# Side-chain edits in a nanobody modelled against an AMIN domain-containing protein

The target is an AMIN domain-containing protein from Betaproteobacteria.

Target sequence, possibly a single domain: MTIRSAFAFAAALALPLASHAADPVKIEIFLGGQLKQSVTLVGPNASARFTPHEMPDTTLELRLIAPEPVILEMKETAGQGAGSEAIGRIKLVSAGSSVAVADIKGNRFHNPYVLVRKD

Starting nanobody, numbered sequentially along the chain: QVQLQESGGGLVQPGGSLRLSCAASGFTFSKQYMYWVRQAPEKGLEWVSTIEGKEDETYYKDSVKGRFTVSRDNAKNTLYLQMNSLKPEDAAQYYCATGLNFSSPSKYRGQGTQVTVSS

Predicted structure:
């Protein structure tokens, strides 16, 4: 077994190929019928962190858990202190499908987001 | 700093087995989703498997279901991929990745380990 420890140089040579592996997963996030964020996730473990439009005290984090079917983990941090974080898993089977987080039993999100898969 | 080191690759005949390991350090291993991905020469990066922090949920690419098993030992900070019934199309450089970062860089943490399947 050979262990390679040439870090930065070898890793740089591998980087040009990463974006060719996976179809993009495009997500739009709505609140009250208004588009709050568009996100594109490419590849395994792809993630994005953002403050949705006009929601300065809120951070959303999306992570692609599995691409077949698309399963996302979403973390919402709204405000400060205990209870400010909520985490949920969202399954979007096909392009054009949508999920209202309010319909997910046991969800603790502070806002009734709707996620729409647009890829 | 986050470090991931893959091992256990090698040359096997079709139908053979290999067990890959990924040693992890620099983060709370048990709290993170962990991933296996692979890349064949002149091909893009391909998702293989995902496992939750506590081993409760696992996900597999359809072409490897029933042949590959992802597991983890949280006491040893080690991720595993048991690969049985190997086929020529499984030949690739295999990498592990963590769900710690909400950006793209985490998918390139190790140098990978080569799996070669030849008749």
């Amino acid at each position: 077994m050979t262990i390679r420890s040439a870090f930065a140089f070898a890793a740089a040579l591998a980087l040009p190929l990463a974006s060719h592996a996976a179809d993009p997963v495009k997500i739009e996030i709505f609140l009250g019928g208004q588009l709050k964020q568009s996100v594109t996730l490419v590849g395994p473990n792809a993630s994005a962190r953002f403050t949705p439009h006009e929601m300065p005290d809120t951070t959303l984090e999306l992570r692609l858990i599995a691409p077949e079917p698309v399963i996302l983990e979403m973390k919402e941090t709204a405000g400060q202190g205990a209870g400010s974080e909520a985490i949920g898993r969202i399954k979007l089977v096909s392009a054009g499908s949508s999920v209202a987080v309010a319909d997910i039993k046991g969800n603790r999100f502070h806002n009734p987001y709707v996620l729409v898969r647009k890829d | 700093q986050v470090q991931l080191q893959e091992s256990g690759g090698g040359l096997v005949q079709p139908g053979g087995s290999l067990r890959l390991s990924c040693a992890a350090s620099g983060f709370t291993f048990s709290k993170q989703y962990m991933y296996w991905v692979r890349q064949a020469p002149e091909k893009g990066l391909e998702w293989v498997s995902t496992i939750e922090g506590k081993e409760d949920e696992t996900y597999y690419k359809d072409s490897v279901k029933g042949r590959f098993t992802v597991s983890r030992d949280n006491a040893k900070n080690t991720l595993y991929l048991q690969m049985n019934s190997l086929k020529p199309e499984d030949a690739a450089q295999y990498y592990c990745a963590t769900g710690l970062n909400f950006s793209s860089p985490s998918k390139y943490r190790g140098q990978g380990t080569q799996v070669t399947v030849s008749s």

All structures and binding outcomes here come from computed predictions, not measurements.

## Round 1: p.Tyr35Ser, p.Glu57Trp and p.Asn101Thr

This variant ranks far worse than the starting design, which is the initial baseline. Binder Tyr35 in CDR1 originally rests against target Asn45, whereas binder Glu57 and Asn101 only graze the target. Serine may be too small to replace the ring, but the variant has no reliable pose, and the edits cannot be separated.

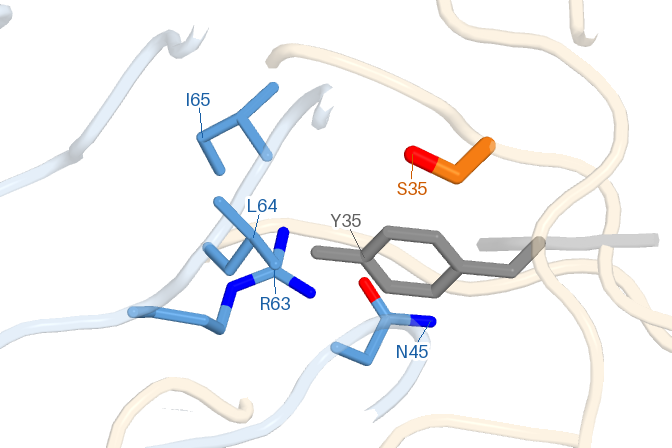
The p.Tyr35Ser site, with the old side chain gray, the new one orange, and target Asn45, Arg63, Leu64 and Ile65 blue. Throughout, dashed lines are the polar contacts of just the one model drawn; the text follows the consensus of the predictions, so the two can differ.

## Round 2: p.Tyr35Leu and p.Thr98Leu

The two leucines are predicted to impair binding. In the baseline, target Asn45 meets the ring of binder Tyr35 and hydrogen-bonds to the backbone of binder Thr98. Leucine is hydrophobic but lacks tyrosine's flat face and hydroxyl, which might matter beside a polar amide. The variant's placement is too uncertain to confirm this.

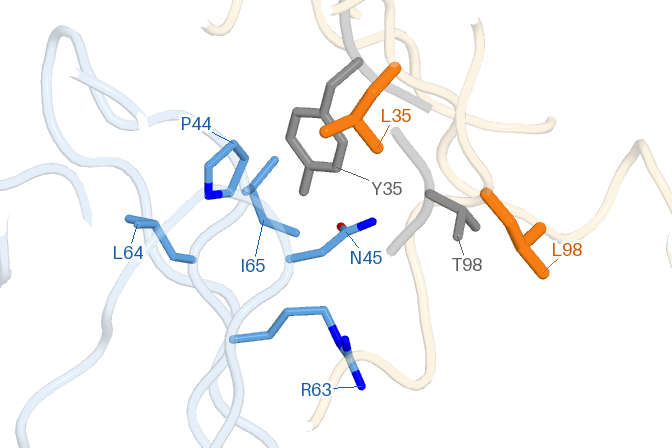
The p.Tyr35Leu and p.Thr98Leu sites with target Pro44, Asn45 and Ile65.

## Round 3: p.Tyr59Asp and p.Thr98Gln

Together these edits rank far worse. Binder Tyr59 in CDR2 covers target Ile65, Ala66 and Ile71, a nonpolar patch that probably suits a short, charged aspartate poorly. No dependable pose emerges, so the fate of the backbone bond from binder position 98 is unknown.

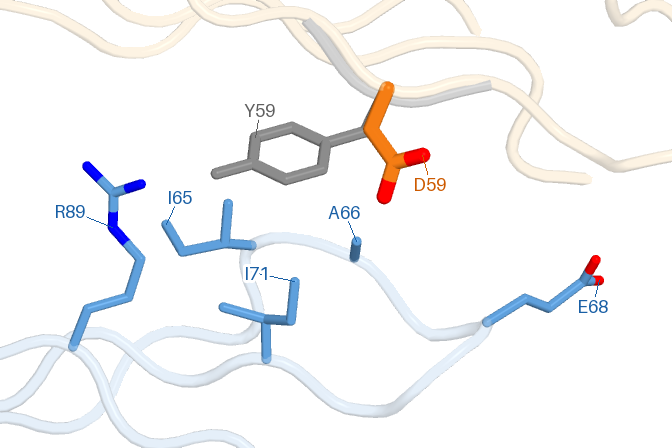
The p.Tyr59Asp edit, laid onto the earlier design's pose, with target Ile65, Ala66 and Ile71.

## Round 4: p.Asp56Gly, p.Pro105Asn and p.Lys107Leu

This combination is predicted to improve binding greatly, and all three edits pass into the new baseline. Binder Lys107 in CDR3 only skims target Val42 and Pro44, while leucine nestles against target Leu17, Pro44 and Asn45 and forms a backbone-to-backbone hydrogen bond with Leu17.

The pose shifts, breaking the bond from binder Thr98 to target Asn45. The binder's N-terminus now engages, with Gln1 against target Leu13 and Val2 packing and pairing backbones with target Ala14. Binder positions 56 and 105 make no stable contact before or after. A better nonpolar fit at 107 is therefore the simplest explanation, although altered loop flexibility could contribute.

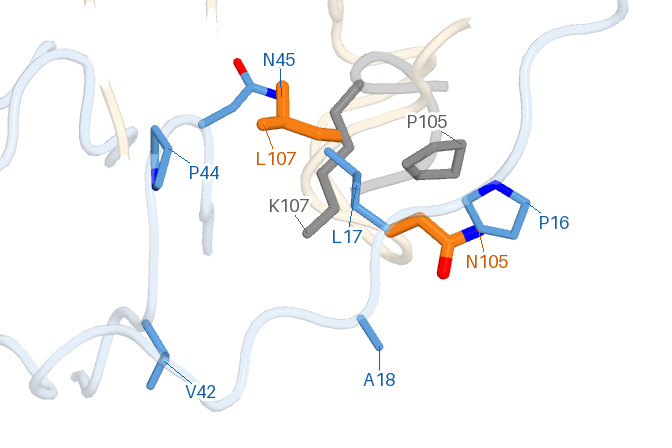
The p.Lys107Leu and p.Pro105Asn sites with target Leu17, Val42, Pro44 and Asn45.

## Round 5: p.Gly99Tyr, p.Phe102Trp and p.Leu107Glu

Against the new baseline, this set ranks far worse. Binder Tyr99 meets target Asn45, and binder Trp102 reaches target Glu73 and Lys75. However, glutamate at 107 gives up leucine's hold on target Leu17, and the N-terminal contacts vanish as the pose moves. Placing charge in a largely nonpolar site plausibly outweighs the added packing.

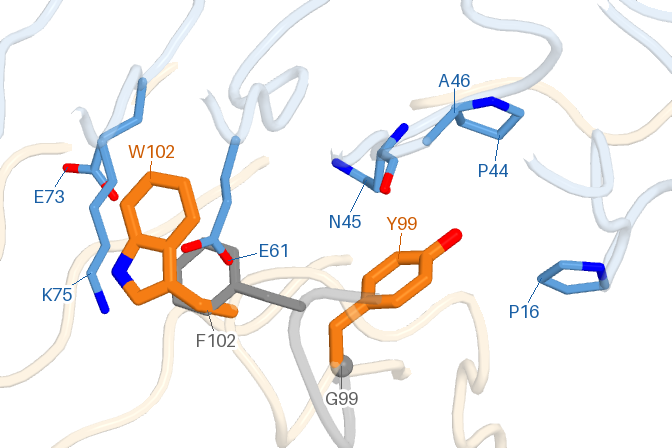
The p.Phe102Trp and p.Gly99Tyr sites with target Asn45, Glu61, Glu73 and Lys75, the old binder laid onto the new pose.

## Round 6: p.Tyr33Ala, p.Tyr35Phe and p.Tyr108Glu

Replacing these tyrosines is predicted to impair binding severely. Binder Tyr33 lies against target Ile65 and Glu73 and hydrogen-bonds to Glu73 and Arg89; alanine keeps none of this. Binder Phe35 still touches target Pro44 and Asn45 but has no hydroxyl to bond with Asn45. Binder Glu108 abandons tyrosine's contacts with target Ala14, Leu15 and Pro16, and the shifted pose frees the N-terminus. Any of these losses could matter.

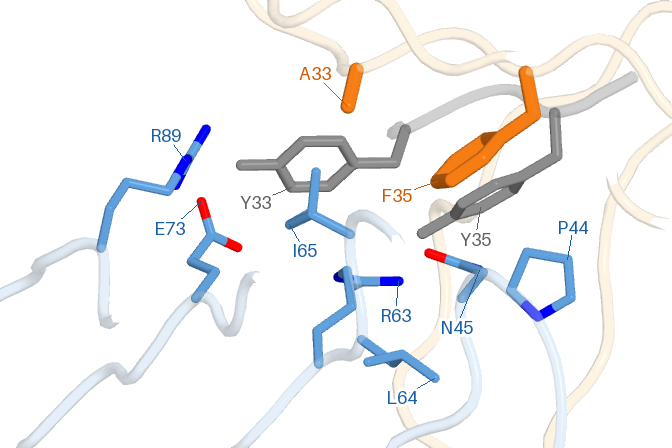
The p.Tyr35Phe and p.Tyr33Ala sites with target Asn45, Ile65, Glu73 and Arg89.

## Round 7: p.Glu52Gln and p.Gly99Gln

The double glutamine variant ranks worse. The salt bridge from binder Glu52 to target Arg89 becomes a hydrogen bond, while binder Gln99 bonds to the backbone of target Asn45. The pose changes, extending the packing of binder Phe102 but releasing the N-terminus. Lost charge pairing or crowding at position 99 may be responsible.

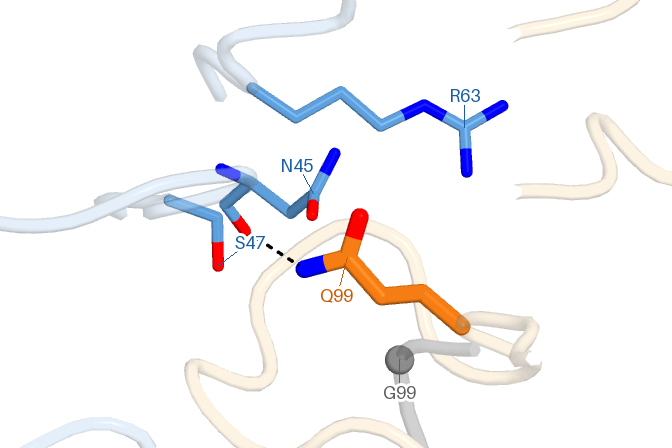
The p.Gly99Gln site with target Asn45, Ser47 and Arg63.

## Round 8: p.Tyr33Asn and p.Gly99Thr

Predicted binding is greatly impaired by this pair. Binder Asn33 only brushes target Ile65, Glu73 and Arg89, suggesting that polarity without tyrosine's reach is insufficient. Binder Thr99 touches target Asn45, but the nanobody again repositions and loses its N-terminal contacts.

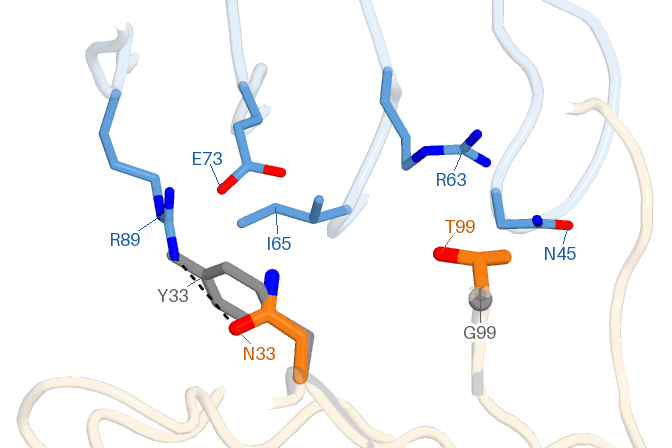
The p.Tyr33Asn and p.Gly99Thr sites with target Asn45, Ile65, Glu73 and Arg89, the old binder laid onto the new pose.

## Round 9: p.Tyr33Arg and p.Leu107Asp

With these charged replacements, the design ranks far worse. Binder Arg33 forms a salt bridge with target Glu73 but also approaches target Arg63 and Arg89, whose positive charges may cancel the benefit. Binder Asp107 loses target Leu17 and scarcely reaches Pro44 and Asn45, consistent with this position disfavoring charge.

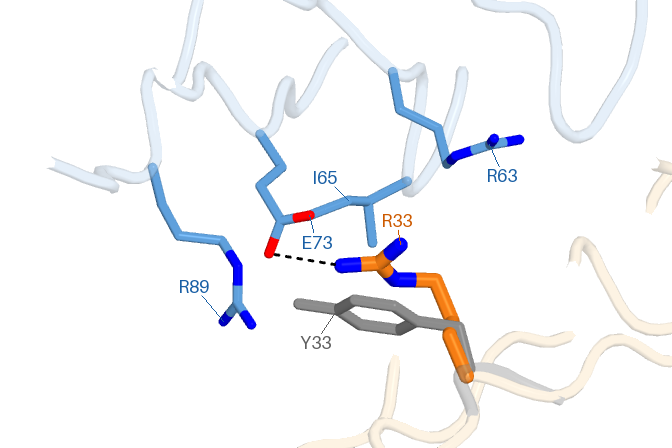
The p.Tyr33Arg site with target Arg63, Glu73 and Arg89, the old binder laid onto the new pose.

## Round 10: p.Phe102His, p.Leu107Met and p.Tyr108Ile

These edits leave the ranking essentially unchanged, and the baseline is kept. Binder Met107 preserves the packing and backbone bond with target Leu17, so another flexible nonpolar residue appears acceptable. Binder His102 trades phenylalanine's contacts with target Ser47, Glu61 and Arg63 for packing and a hydrogen bond with Arg49. Binder Ile108 retains only target Ala14. Gains and losses may offset each other.

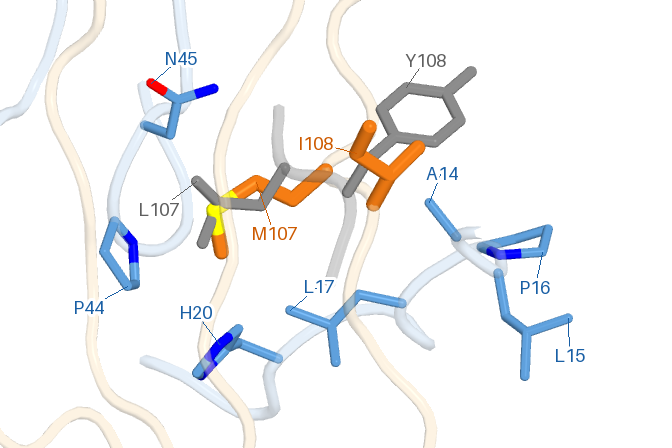
The p.Leu107Met and p.Tyr108Ile sites with target Ala14, Leu17, Pro44 and Asn45.

## Round 11: p.Gly99His, p.Phe102Ala and p.Tyr108Ile

This trio is predicted to impair binding. Binder His99 adds contacts with target Asn45 and Arg63, but binder Ala102 hardly reaches the surface that phenylalanine covers. In the altered pose, binder Ile108 and the N-terminus disengage. Because round 10 tolerates the same isoleucine, the edits at 99 and 102 are likelier causes.

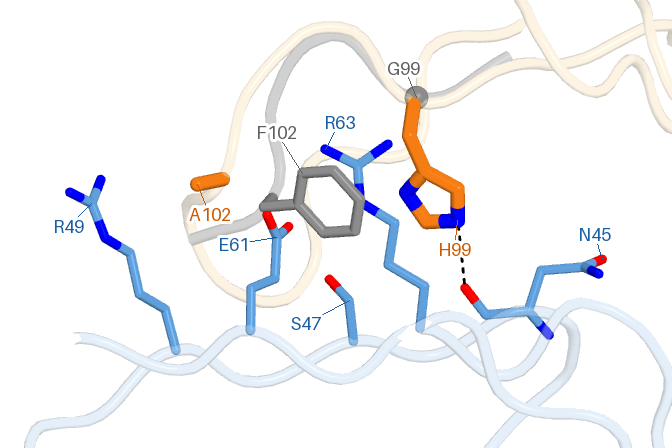
The p.Phe102Ala and p.Gly99His sites with target Asn45, Glu61 and Arg63, the old binder laid onto the new pose.

## Round 12: p.Tyr33Gln, p.Tyr35Gln and p.Tyr108Met

The resulting design ranks far worse. It cannot be placed reliably, so its new contacts are unknown. In the baseline, binder Tyr33 and Tyr35 both lean on target Ile65 while bonding to polar neighbors. Glutamine can form hydrogen bonds but probably cannot replace that aromatic packing.

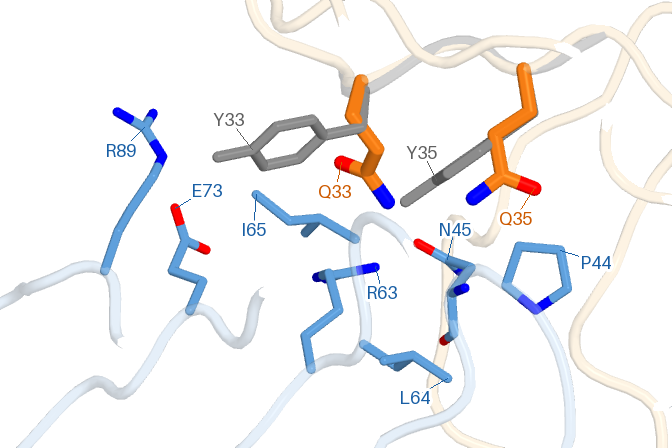
The p.Tyr33Gln and p.Tyr35Gln edits, laid onto the earlier design's pose, with target Asn45, Ile65, Glu73 and Arg89.

## Round 13: p.Tyr35Gln, p.Thr50Val and p.Phe102Asp

A large impairment of binding is predicted for these edits. Valine lacks the hydroxyl through which binder Thr50 bonds to the backbone of target Ile65. Binder positions 35 and 102 also lose their rings, and aspartate could be repelled by target Glu61. Without a trustworthy pose, these explanations remain tentative.

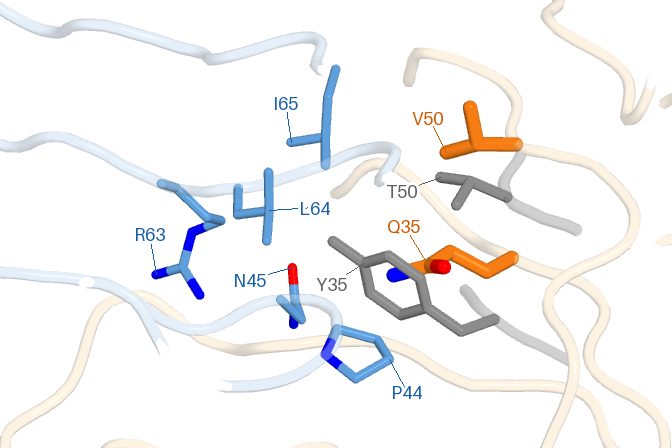
The p.Tyr35Gln and p.Thr50Val sites with target Pro44, Asn45 and Ile65.

## Round 14: p.Tyr35Phe, p.Tyr59Arg and p.Ser106Tyr

This variant ranks far worse than the baseline. Binder Phe35 keeps its packing but forfeits the hydrogen bond to target Asn45. Binder Arg59 leaves target Ile65 and sits near the like charge of target Arg89. Binder Tyr106 gains target Ala14, Leu15 and Pro16, while binder Val2 slips from target Ala14 to Ala12. The new packing apparently fails to compensate.

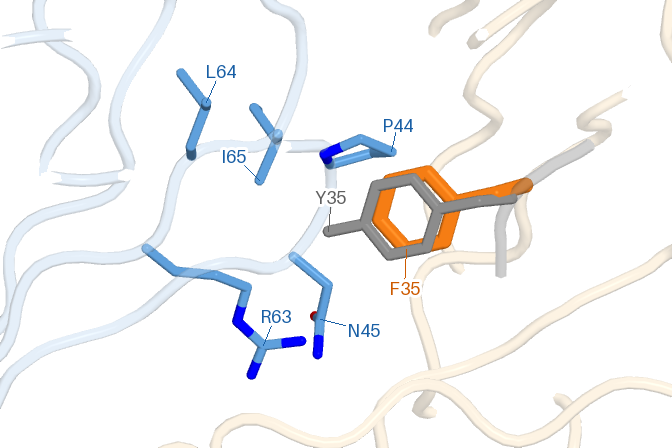
The p.Tyr35Phe site with target Pro44, Asn45 and Ile65.

## Round 15: p.Tyr35Val and p.Leu107Val

Valine at both positions is predicted to impair binding sharply. Binder Val35 retains only packing with target Asn45, and binder Val107 loses target Leu17. The pose moves and the N-terminal contacts disappear. Hydrophobicity alone seems insufficient, perhaps because valine is too short at one or both sites.

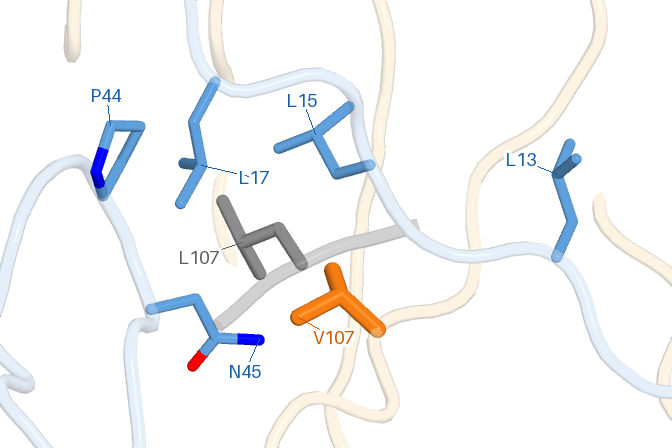
The p.Leu107Val site with target Leu13, Leu17, Pro44 and Asn45.

## Round 16: p.Asn101Gly and p.Phe102Trp

This pair ranks better and is carried forward into the baseline. Where binder Phe102 touches target Ser47, Glu61 and Arg63, tryptophan spans Glu61, Leu62 and Arg63 on one target strand and Glu73, Met74 and Lys75 on another. Its broad ring plausibly suits the nonpolar stems of the long charged side chains, although binder Gln1 and Gln3 lose contacts.

Binder position 101 remains marginal to the interface, but glycine may help the loop settle, so neither edit earns sole credit. Round 5 shows that the same tryptophan does not guarantee a gain.

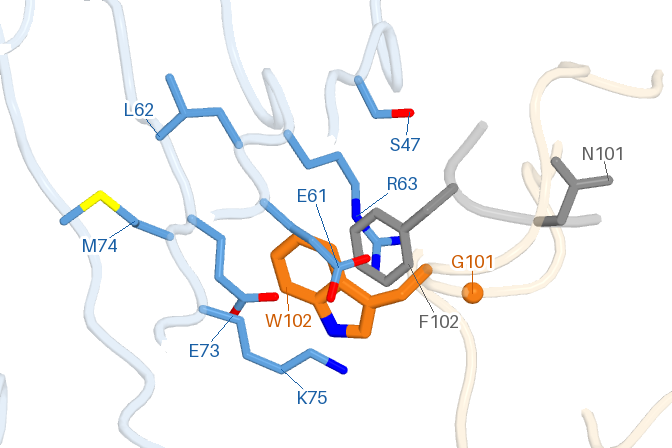
The p.Phe102Trp and p.Asn101Gly sites with target Glu61, Leu62, Arg63, Glu73, Met74 and Lys75.

## Round 17: p.Glu52Trp, p.Trp102Glu and p.Tyr108Phe

These changes are predicted to impair binding. Binder Trp52 cannot keep the salt bridge to target Arg89, and binder Glu102 makes no lasting contact. Binder Phe108 settles against target Ala14, Leu15 and Pro16, which tyrosine no longer steadily touches in this baseline, but that recovery seems too small to cover the losses.

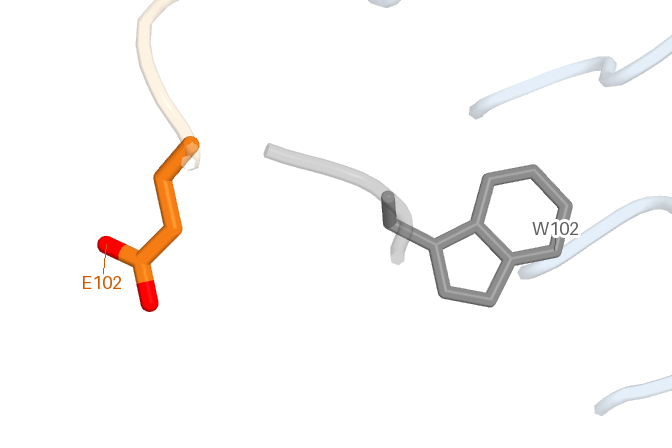
The p.Trp102Glu site, with the old binder laid onto the new pose and no target residue drawn.

## What the predictions favor

The best design overall comes from round 16 and carries p.Asp56Gly, p.Asn101Gly, p.Phe102Trp, p.Pro105Asn and p.Lys107Leu. It ranks far better than the start, and its interface is predicted with moderate confidence.

Final nanobody: QVQLQESGGGLVQPGGSLRLSCAASGFTFSKQYMYWVRQAPEKGLEWVSTIEGKEGETYYKDSVKGRFTVSRDNAKNTLYLQMNSLKPEDAAQYYCATGLGWSSNSLYRGQGTQVTVSS

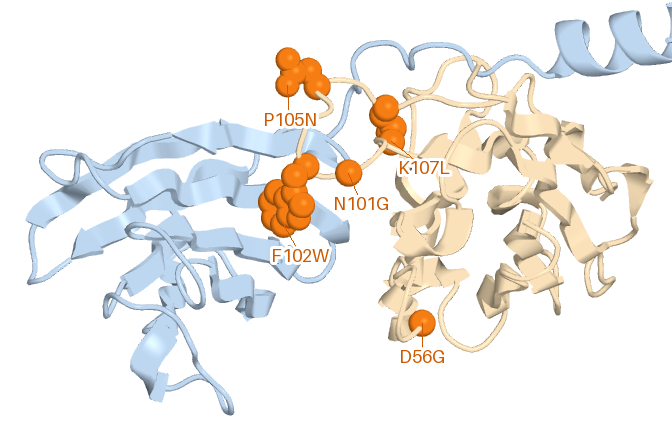
The whole final complex, with the target pale blue, the binder pale orange and side chains that differ from the start as orange spheres.

The predictions favor aromatic side chains around target Ile65. Binder Tyr33 adds hydrogen bonds to target Glu73 and Arg89, binder Tyr35 bonds to target Asn45, and binder Tyr59 covers target Ala66 and Ile71. Binder Thr50 offers a hydroxyl to the target backbone, and binder Glu52 pairs with target Arg89. Every variant altering these positions ranks lower, though always alongside other edits. In the binder framework, Trp47 lies across target Pro44 and Ala66 to Glu68, and Lys61 pairs with target Glu68; neither is tested.

In CDR3, the predictions favor tryptophan at 102 with glycine at 101, and leucine or possibly methionine at 107. Binder Leu107 retains only its packing with target Asn45 in the final model, so its earlier contact with target Leu17 may not fully explain the preference. Glycine appears safest at binder position 99, while 108 seems more permissive.

The changes to avoid are smaller replacements for the CDR1 tyrosines, charge at binder positions 59 or 107, acids at 102, and arginine facing target Arg63 or Arg89. Added local contacts often fail to improve predicted binding when established ones are lost elsewhere.